Client: The target is a DUF2442 domain-containing protein from Bacillota, with this sequence: MGKITEVILGDDYLVTVRFDNNHSVTINMKKKLHTARFSELRDKQVFNAAKTDGKSVHWPGGISIAISEIMEIVIK

The starting nanobody, numbered sequentially along its chain, is: EVQLVESGGGLVQPGRSLTLSCAASGFTVEEAFTGWYRQAPGKQRELVAAIMDDIIIQADSVKGRFTISRDNAKNSIYLQMNSLRPEDTALYYCAAKYIGSSDFYWGQGTQVTVSS

Modelled complex:
Amino acid sequence: MGKITEVILGDDYLVTVRFDNNHSVTINMKKKLHTARFSELRDKQVFNAAKTDGKSVHWPGGISIAISEIMEIVIK
Amino acid sequence: EVQLVESGGGLVQPGRSLTLSCAASGFTVEEAFTGWYRQAPGKQRELVAAIMDDIIIQADSVKGRFTISRDNAKNSIYLQMNSLRPEDTALYYCAAKYIGSSDFYWGQGTQVTVSS
């Protein structure tokens, strides 16, 4: 039952996601910028436009991270 | 055979620091979800912090005070615990799970007691 309550965008392409179960996940997106899927996040205006629907993190251009894997790790 | 051996626990005063270490054998920490869980008497076990690849997970109650790290050359993970509080008192377990496996492996735990 973990839902995303906050997305915090840090320096150097860090993404922190806070859950309603009092845990947070931090992902370093830096390595992913070398892939075609995430390369547009190098533009900080795009990176900083992240939003959430409570289950995923989304950026303009159809870029997203599946959150179910992160929630399964947190719940263990 | 998989083994996880914790060390570094002890009795400390509030506001002090401890470093927990977990030496792993039988698998490579770089290839696993690894982390620290804690359980206080009468409470449910909770995840304190975990690391896998470029992902760090931590309990909000320890954010800014505890830092998990991994040393792939020593096949070990660490938990740096700063600004310790009495509510951090618990048995701390190192744990690991291989990608694609349902099995978790657990150490025996190391006691951390924070008291005046």
């Amino acid at each position: 039952m973990g839902k995303i309550t906050e997305v915090i965008l840090g320096d150097d392409y860090l993404v922190t996601v806070r859950f309603d179960n009092n845990h947070s996940v931090t992902i370093n997106m830096k390595k992913k910028l070398h892939t075609a899927r995430f390369s547009e996040l190098r533009d900080k205006q795009v990176f900083n436009a992240a939003k959430t629907d409570g289950k995923s993190v989304h950026w303009p251009g159809g870029i997203s991270i599946a959150i179910s894997e992160i929630m399964e790790i947190v719940i263990k | 055979e998989v083994q996880l051996v914790e060390s570094g626990g002890g009795l400390v005063q509030p506001g002090r620091s401890l470093t927990l270490s977990c030496a792993a054998s039988g698998f490579t920490v770089e290839e696993a979800f690894t982390g620290w869980y804690r359980q206080a008497p009468g409470k449910q076990r909770e995840l304190v912090a975990a690391i896998m690849d470029d992902i760090i997970i931590q309990a909000d109650s320890v954010k800014g005070r505890f830092t998990i790290s991994r040393d792939n050359a020593k096949n070990s993970i660490y938990l740096q615990m700063n600004s310790l509080r009495p509510e951090d008192t618990a048995l701390y377990y190192c744990a690991a799970k291989y990608i694609g496996s349902s099995d978790f492996y657990w150490g025996q735990g190391t006691q951390v007691t924070v008291s005046s």

Consultant: All structures and binding changes here are computed predictions, not laboratory measurements.

Client: The first round swaps binder Thr34 to Val in CDR1 and Ile56 to Thr in CDR2. What happens?

Consultant: Predicted affinity holds about level, so the starting design remains the parent, the best so far on which each round builds. Neither residue at 34 touches the target steadily. Position 56 keeps its backbone hydrogen bond to target Thr26, which probably explains why it tolerates a smaller, more polar side chain.

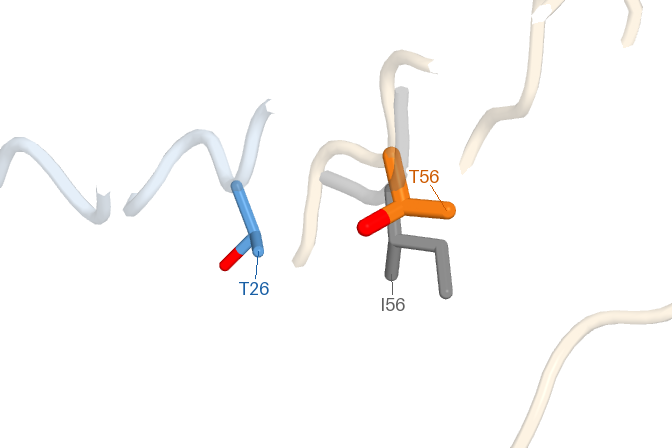
Ile56 to Thr beside target Thr26, with the old side chain gray, the new one orange and the target's residues blue. In every panel, a dashed line is a polar contact in that particular model; the text counts only contacts that most of the models share.

Client: What about Asp53 to Glu in CDR2, with Tyr98 to Leu in CDR3?

Consultant: The modelled interface improves, and this becomes the parent. Asp53 only grazes target Lys31, while Glu53 and both residues at 98 lack a steady partner. Elsewhere, binder Ile57 gains contact with target Ile70, and binder Asp54 loses its salt bridge to target Lys31. These shifts don't clearly explain the gain, and neither swap can take the credit alone.

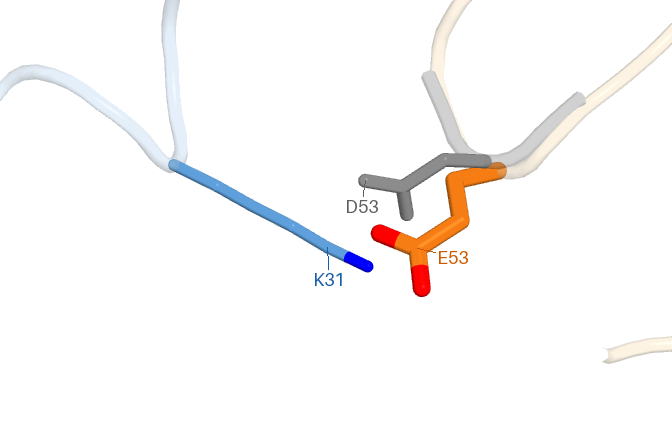
Asp53 to Glu, shown with target Lys31.

Client: And Gln58 to Ser together with Ala59 to Ser, both in CDR2?

Consultant: That design is far less likely to bind, by the model, and is dropped. In the parent, Gln58 pairs its backbone with that of target Ser24, and Ala59 rests against target His23. With two serines, the nanobody has no reliable placement. Losing a nonpolar contact with the histidine ring may contribute, though this round can't separate the swaps.

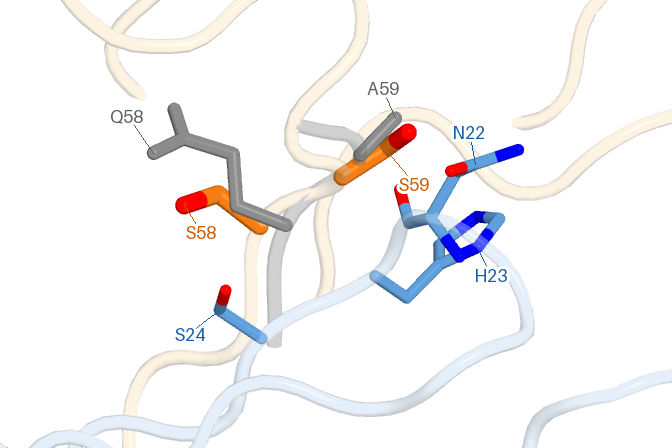
Gln58 to Ser and Ala59 to Ser, overlaid on the parent's pose near target Asn22, His23 and Ser24.

Client: How does Ile55 to Val in CDR2 fare?

Consultant: Expected affinity is essentially unchanged, so the parent stays. Ile55 lies against target Ile27 and Ile70. Valine, one carbon shorter, reaches only Ile27, while binder Trp106 picks up a contact with target Lys76. Touching Ile70 from position 55 therefore seems dispensable.

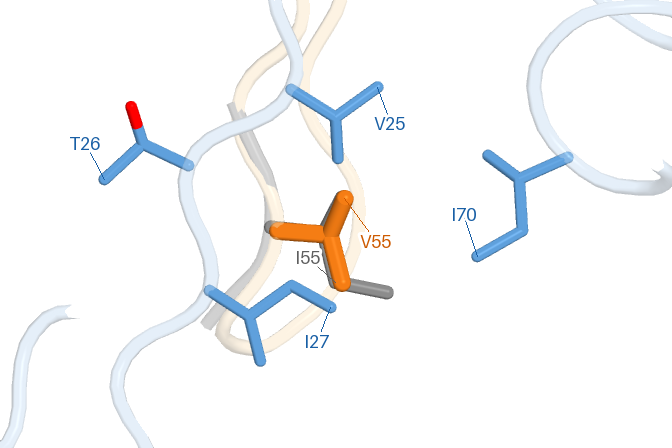
Ile55 to Val among target Val25, Thr26, Ile27 and Ile70.

Client: What does Gln58 to His do alone?

Consultant: It makes little difference to the modelled interface and isn't kept. Histidine makes the same backbone hydrogen bond to target Ser24, with some reshuffling of contacts along the target's helix. As at 56, the main chain appears to do the work.

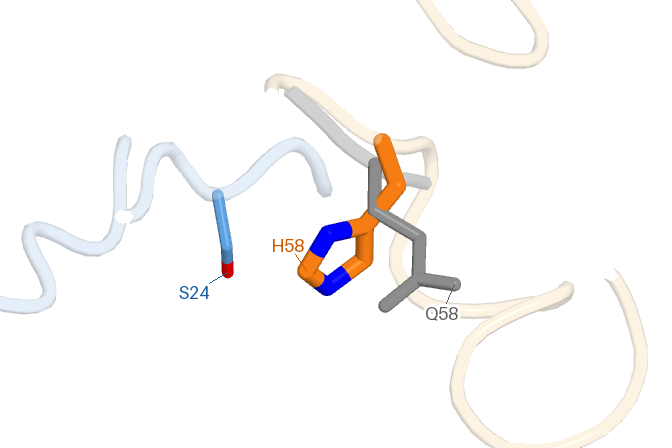
Gln58 to His next to target Ser24.

Client: Then Asp54 to Val, also in CDR2?

Consultant: Predicted affinity falls sharply, and Asp54 stays. The aspartate sits against target Asn28, their backbones hydrogen bonded, whereas the valine variant finds no convincing position on the target. Target Lys31 and Lys32 are nearby, so an acidic side chain plausibly suits this spot better than a hydrophobic one. Branched valine might also strain the local backbone.

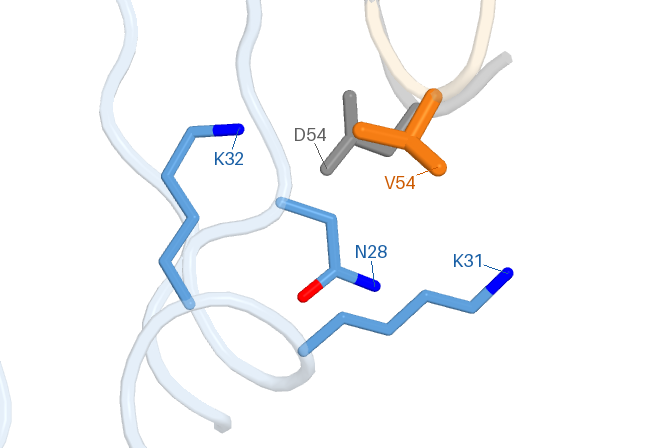
Asp54 to Val, overlaid on the parent's pose by target Asn28, Lys31 and Lys32.

Client: Suppose CDR2 takes Ile57 to Met and Gln58 to Tyr.

Consultant: The pair is predicted to impair binding severely and is discarded. Ile57 normally nestles among target Val25, Ile70, Met71 and Val74, a hydrophobic patch where strand meets helix, while Gln58 bonds to the strand's backbone. The variant's placement is too uncertain to show new contacts. Flexible methionine may fit that patch poorly, but the tyrosine could share the blame.

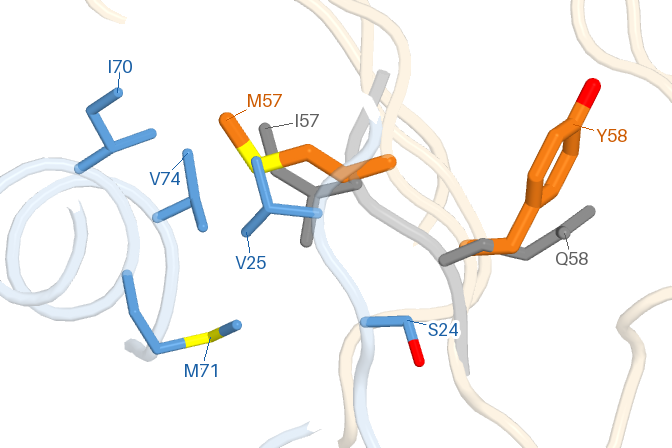
Ile57 to Met and Gln58 to Tyr, overlaid on the parent's pose with target Ser24, Val25, Ile70, Met71 and Val74.

Client: What happens with Ala59 to Ser by itself?

Consultant: The modelled interface deteriorates, so the parent is retained. Alanine's methyl group leans on target His23, but serine only brushes that residue and Asn22. The two are close in size, which suggests that the added polarity is the problem.

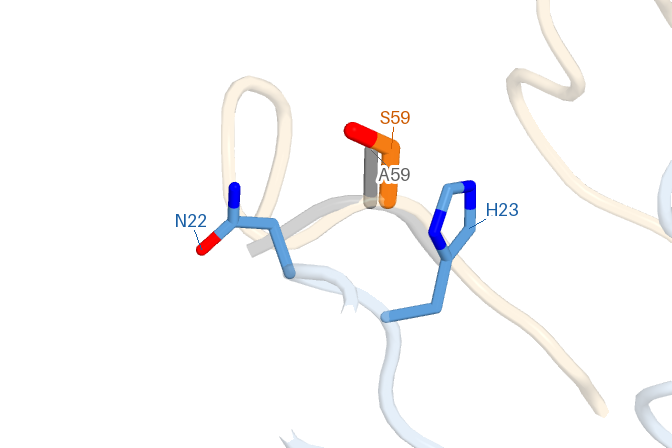
Ala59 to Ser beside target Asn22 and His23.

Client: And Ala59 to Val, combined with Phe104 to Glu in CDR3?

Consultant: This is expected to reduce affinity greatly, and neither swap is carried forward. The parent has Ala59 on target His23 and Phe104 on target Lys76, while the variant has no dependable binding arrangement. Glutamate could in principle pair with lysine, but it removes the ring that the lysine lies against. Either swap, or both, may be responsible.

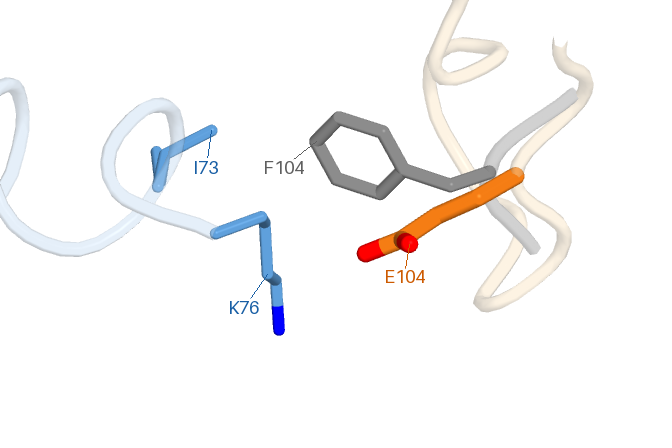
Phe104 to Glu, overlaid on the parent's pose near target Ile73 and Lys76.

Client: How about Ile57 to Lys with Phe104 to Gln?

Consultant: By the model, binding becomes much less likely, and the parent stands. No trustworthy complex emerges. Lysine would put a charge into the hydrophobic patch that Ile57 fills, which is usually costly, and glutamine gives up the aromatic contact with target Lys76. Both are plausible causes.

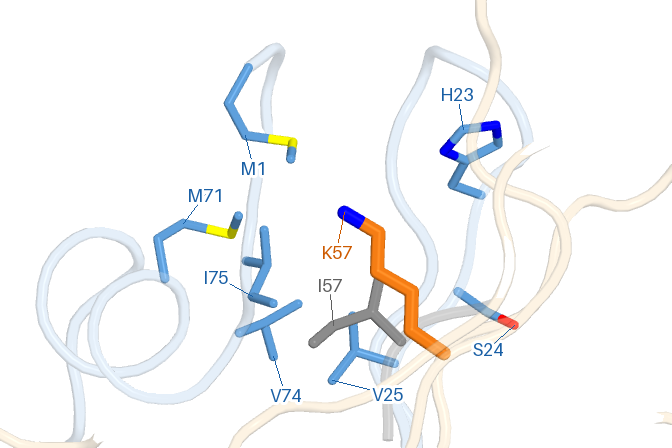
Ile57 to Lys, with target residues including Val25, Met71, Val74 and Ile75.

Client: What does the round with just Ile57 to Leu show?

Consultant: A large fall in predicted affinity, so isoleucine stays. Leucine still touches target Val25, Ile70 and Val74, but trades Met71 for Ile73. Other contacts shift too: binder Phe33 loses target Val74, binder Leu47 loses target Ile75, and binder Tyr37 moves its hydrogen bond from the backbone of target Val74 to that of Ile73. Those same shifts accompany the harmless Gln58 to His, so the likelier cause is local. The patch seems to need isoleucine's shape as well as its hydrophobicity.

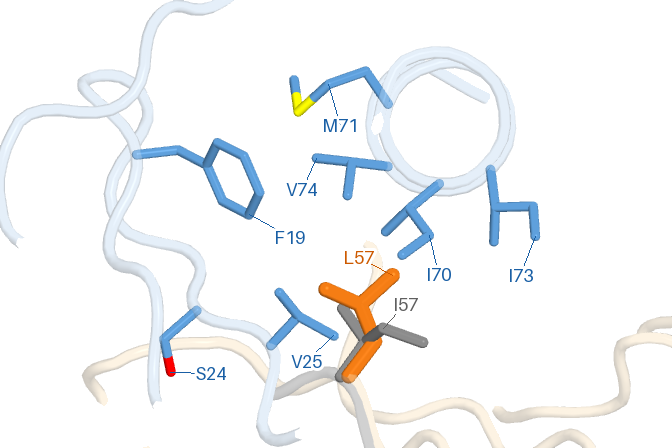
Ile57 to Leu, with target residues including Val25, Ile70, Met71, Ile73 and Val74.

Client: In CDR1, what about Phe33 to Glu?

Consultant: The modelled interface deteriorates badly, and the swap is rejected. Phe33 covers Ile70, Ile73 and Val74 on the target's helix, and with glutamate the nanobody can't be placed with any certainty. A carboxylate is probably a poor match for that nonpolar face.

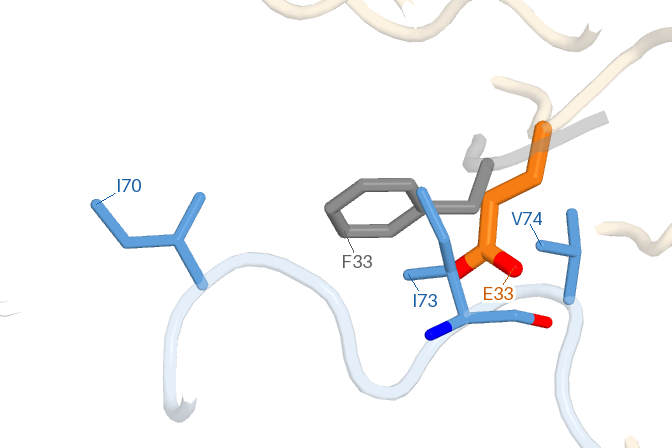
Phe33 to Glu, overlaid on the parent's pose against target Ile70, Ile73 and Val74.

Client: And Gln58 to Leu with Ala59 to Asn?

Consultant: Predicted affinity drops steeply, leaving the parent in place. Leu58 preserves the backbone bond to target Ser24, and Asn59 both touches target His23 and hydrogen bonds to it, so the local contacts don't account for the loss. A polar residue at 59 may cost more in shed water than the bond repays, but that swap isn't isolated here.

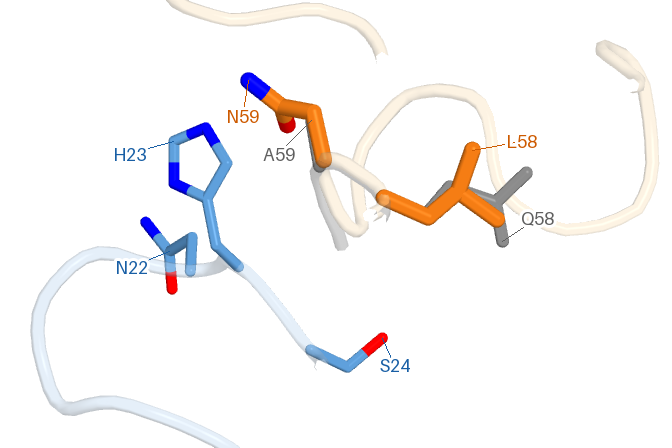
Gln58 to Leu and Ala59 to Asn alongside target Asn22, His23 and Ser24.

Client: What comes of Phe33 to Ile?

Consultant: It is predicted to improve binding, and the variant becomes the parent. Ile33 only skims target Ile73 and Val74, making less contact than phenylalanine does, while binder Met52 now settles against target Ile70. Perhaps a smaller side chain that is still hydrophobic lets its neighbours sit better on the helix.

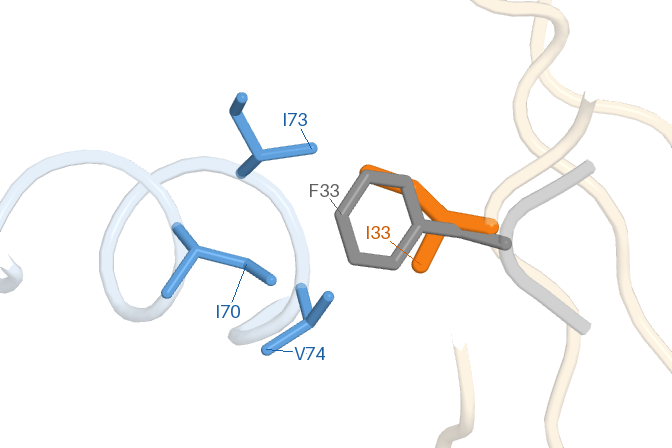
Phe33 to Ile facing target Ile70, Ile73 and Val74.

Client: From there, how do Ile55 to Gln and Ala59 to Leu do?

Consultant: Predicted affinity rises, and both swaps join the parent. Gln55 keeps the contacts with target Ile27 and Ile70, reaches Ile67, and hydrogen bonds to the backbone of target Ala66. Leu59 extends alanine's contact with target His23 to Asn22 as well. Binder Ile33 also closes onto target Glu69, Ile70 and Ile73. The new hydrogen bond and the broader nonpolar contact could each help, but their shares are unknown.

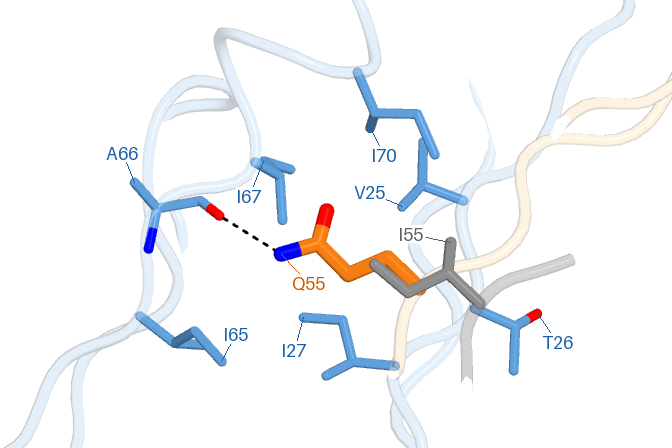
Ile55 to Gln, with target residues including Ile27, Ala66, Ile67 and Ile70.

Client: What about Asp54 to Gln with Ile56 to Leu?

Consultant: Together they are expected to reduce affinity drastically, so neither is adopted. In this parent, Asp54 forms a salt bridge with target Lys32 and a backbone bond with target Asn28, while Ile56 pairs with the backbone of target Thr26. The variant has no credible docked position. Loss of the negative charge would fit the earlier valine result at 54, although Leu56 may contribute.

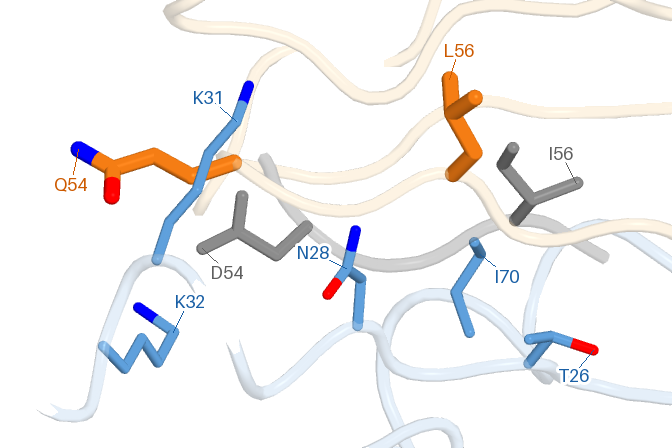
Asp54 to Gln and Ile56 to Leu, overlaid on the parent's pose with target Thr26, Asn28, Lys31, Lys32 and Ile70.

Client: Which design comes out best overall?

Consultant: The one carrying Phe33 to Ile, Asp53 to Glu, Ile55 to Gln, Ala59 to Leu and Tyr98 to Leu. Its modelled interface is confident and far better than the starting one. Its sequence is: EVQLVESGGGLVQPGRSLTLSCAASGFTVEEAITGWYRQAPGKQRELVAAIMEDQIIQLDSVKGRFTISRDNAKNSIYLQMNSLRPEDTALYYCAAKLIGSSDFYWGQGTQVTVSS

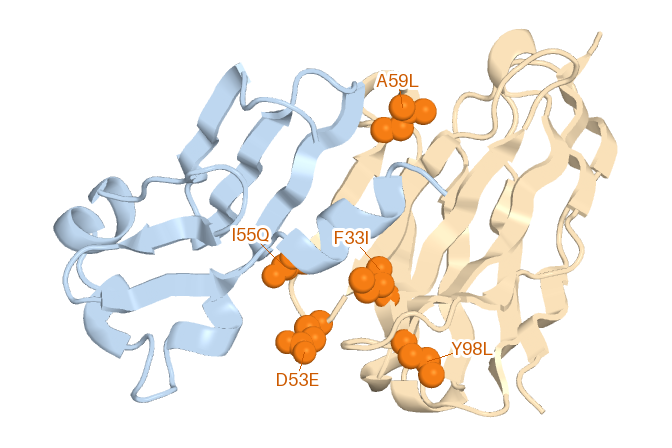
The whole final complex, with the target pale blue, the binder pale orange and the side chains that differ from the start as orange spheres.

Client: So what does this target want from a binder?

Consultant: The predictions favor a binder strand running along the target's, with the backbones of binder 54, 56, 58 and 60 bonded to target Asn28, Thr26, Ser24 and Asn22. Positions 56 and 58 allow some variety, accepting threonine and histidine respectively. Position 54 does best with aspartate near the target's lysines, and 57 with isoleucine in the patch between strand and helix.

They also favor a moderately sized hydrophobic residue at 33 and, as a pair, glutamine at 55 and leucine at 59. Around this core, binder Phe104 lies against target Lys76, and salt bridges join binder Asp60 to target Arg18 and binder Lys97 to target Glu69 and Glu72, though no round isolates their value.

The things to avoid, by the model, are valine at 54, a negative charge at 33, small polar residues at 59, and replacing Ile57, even with something as similar as leucine.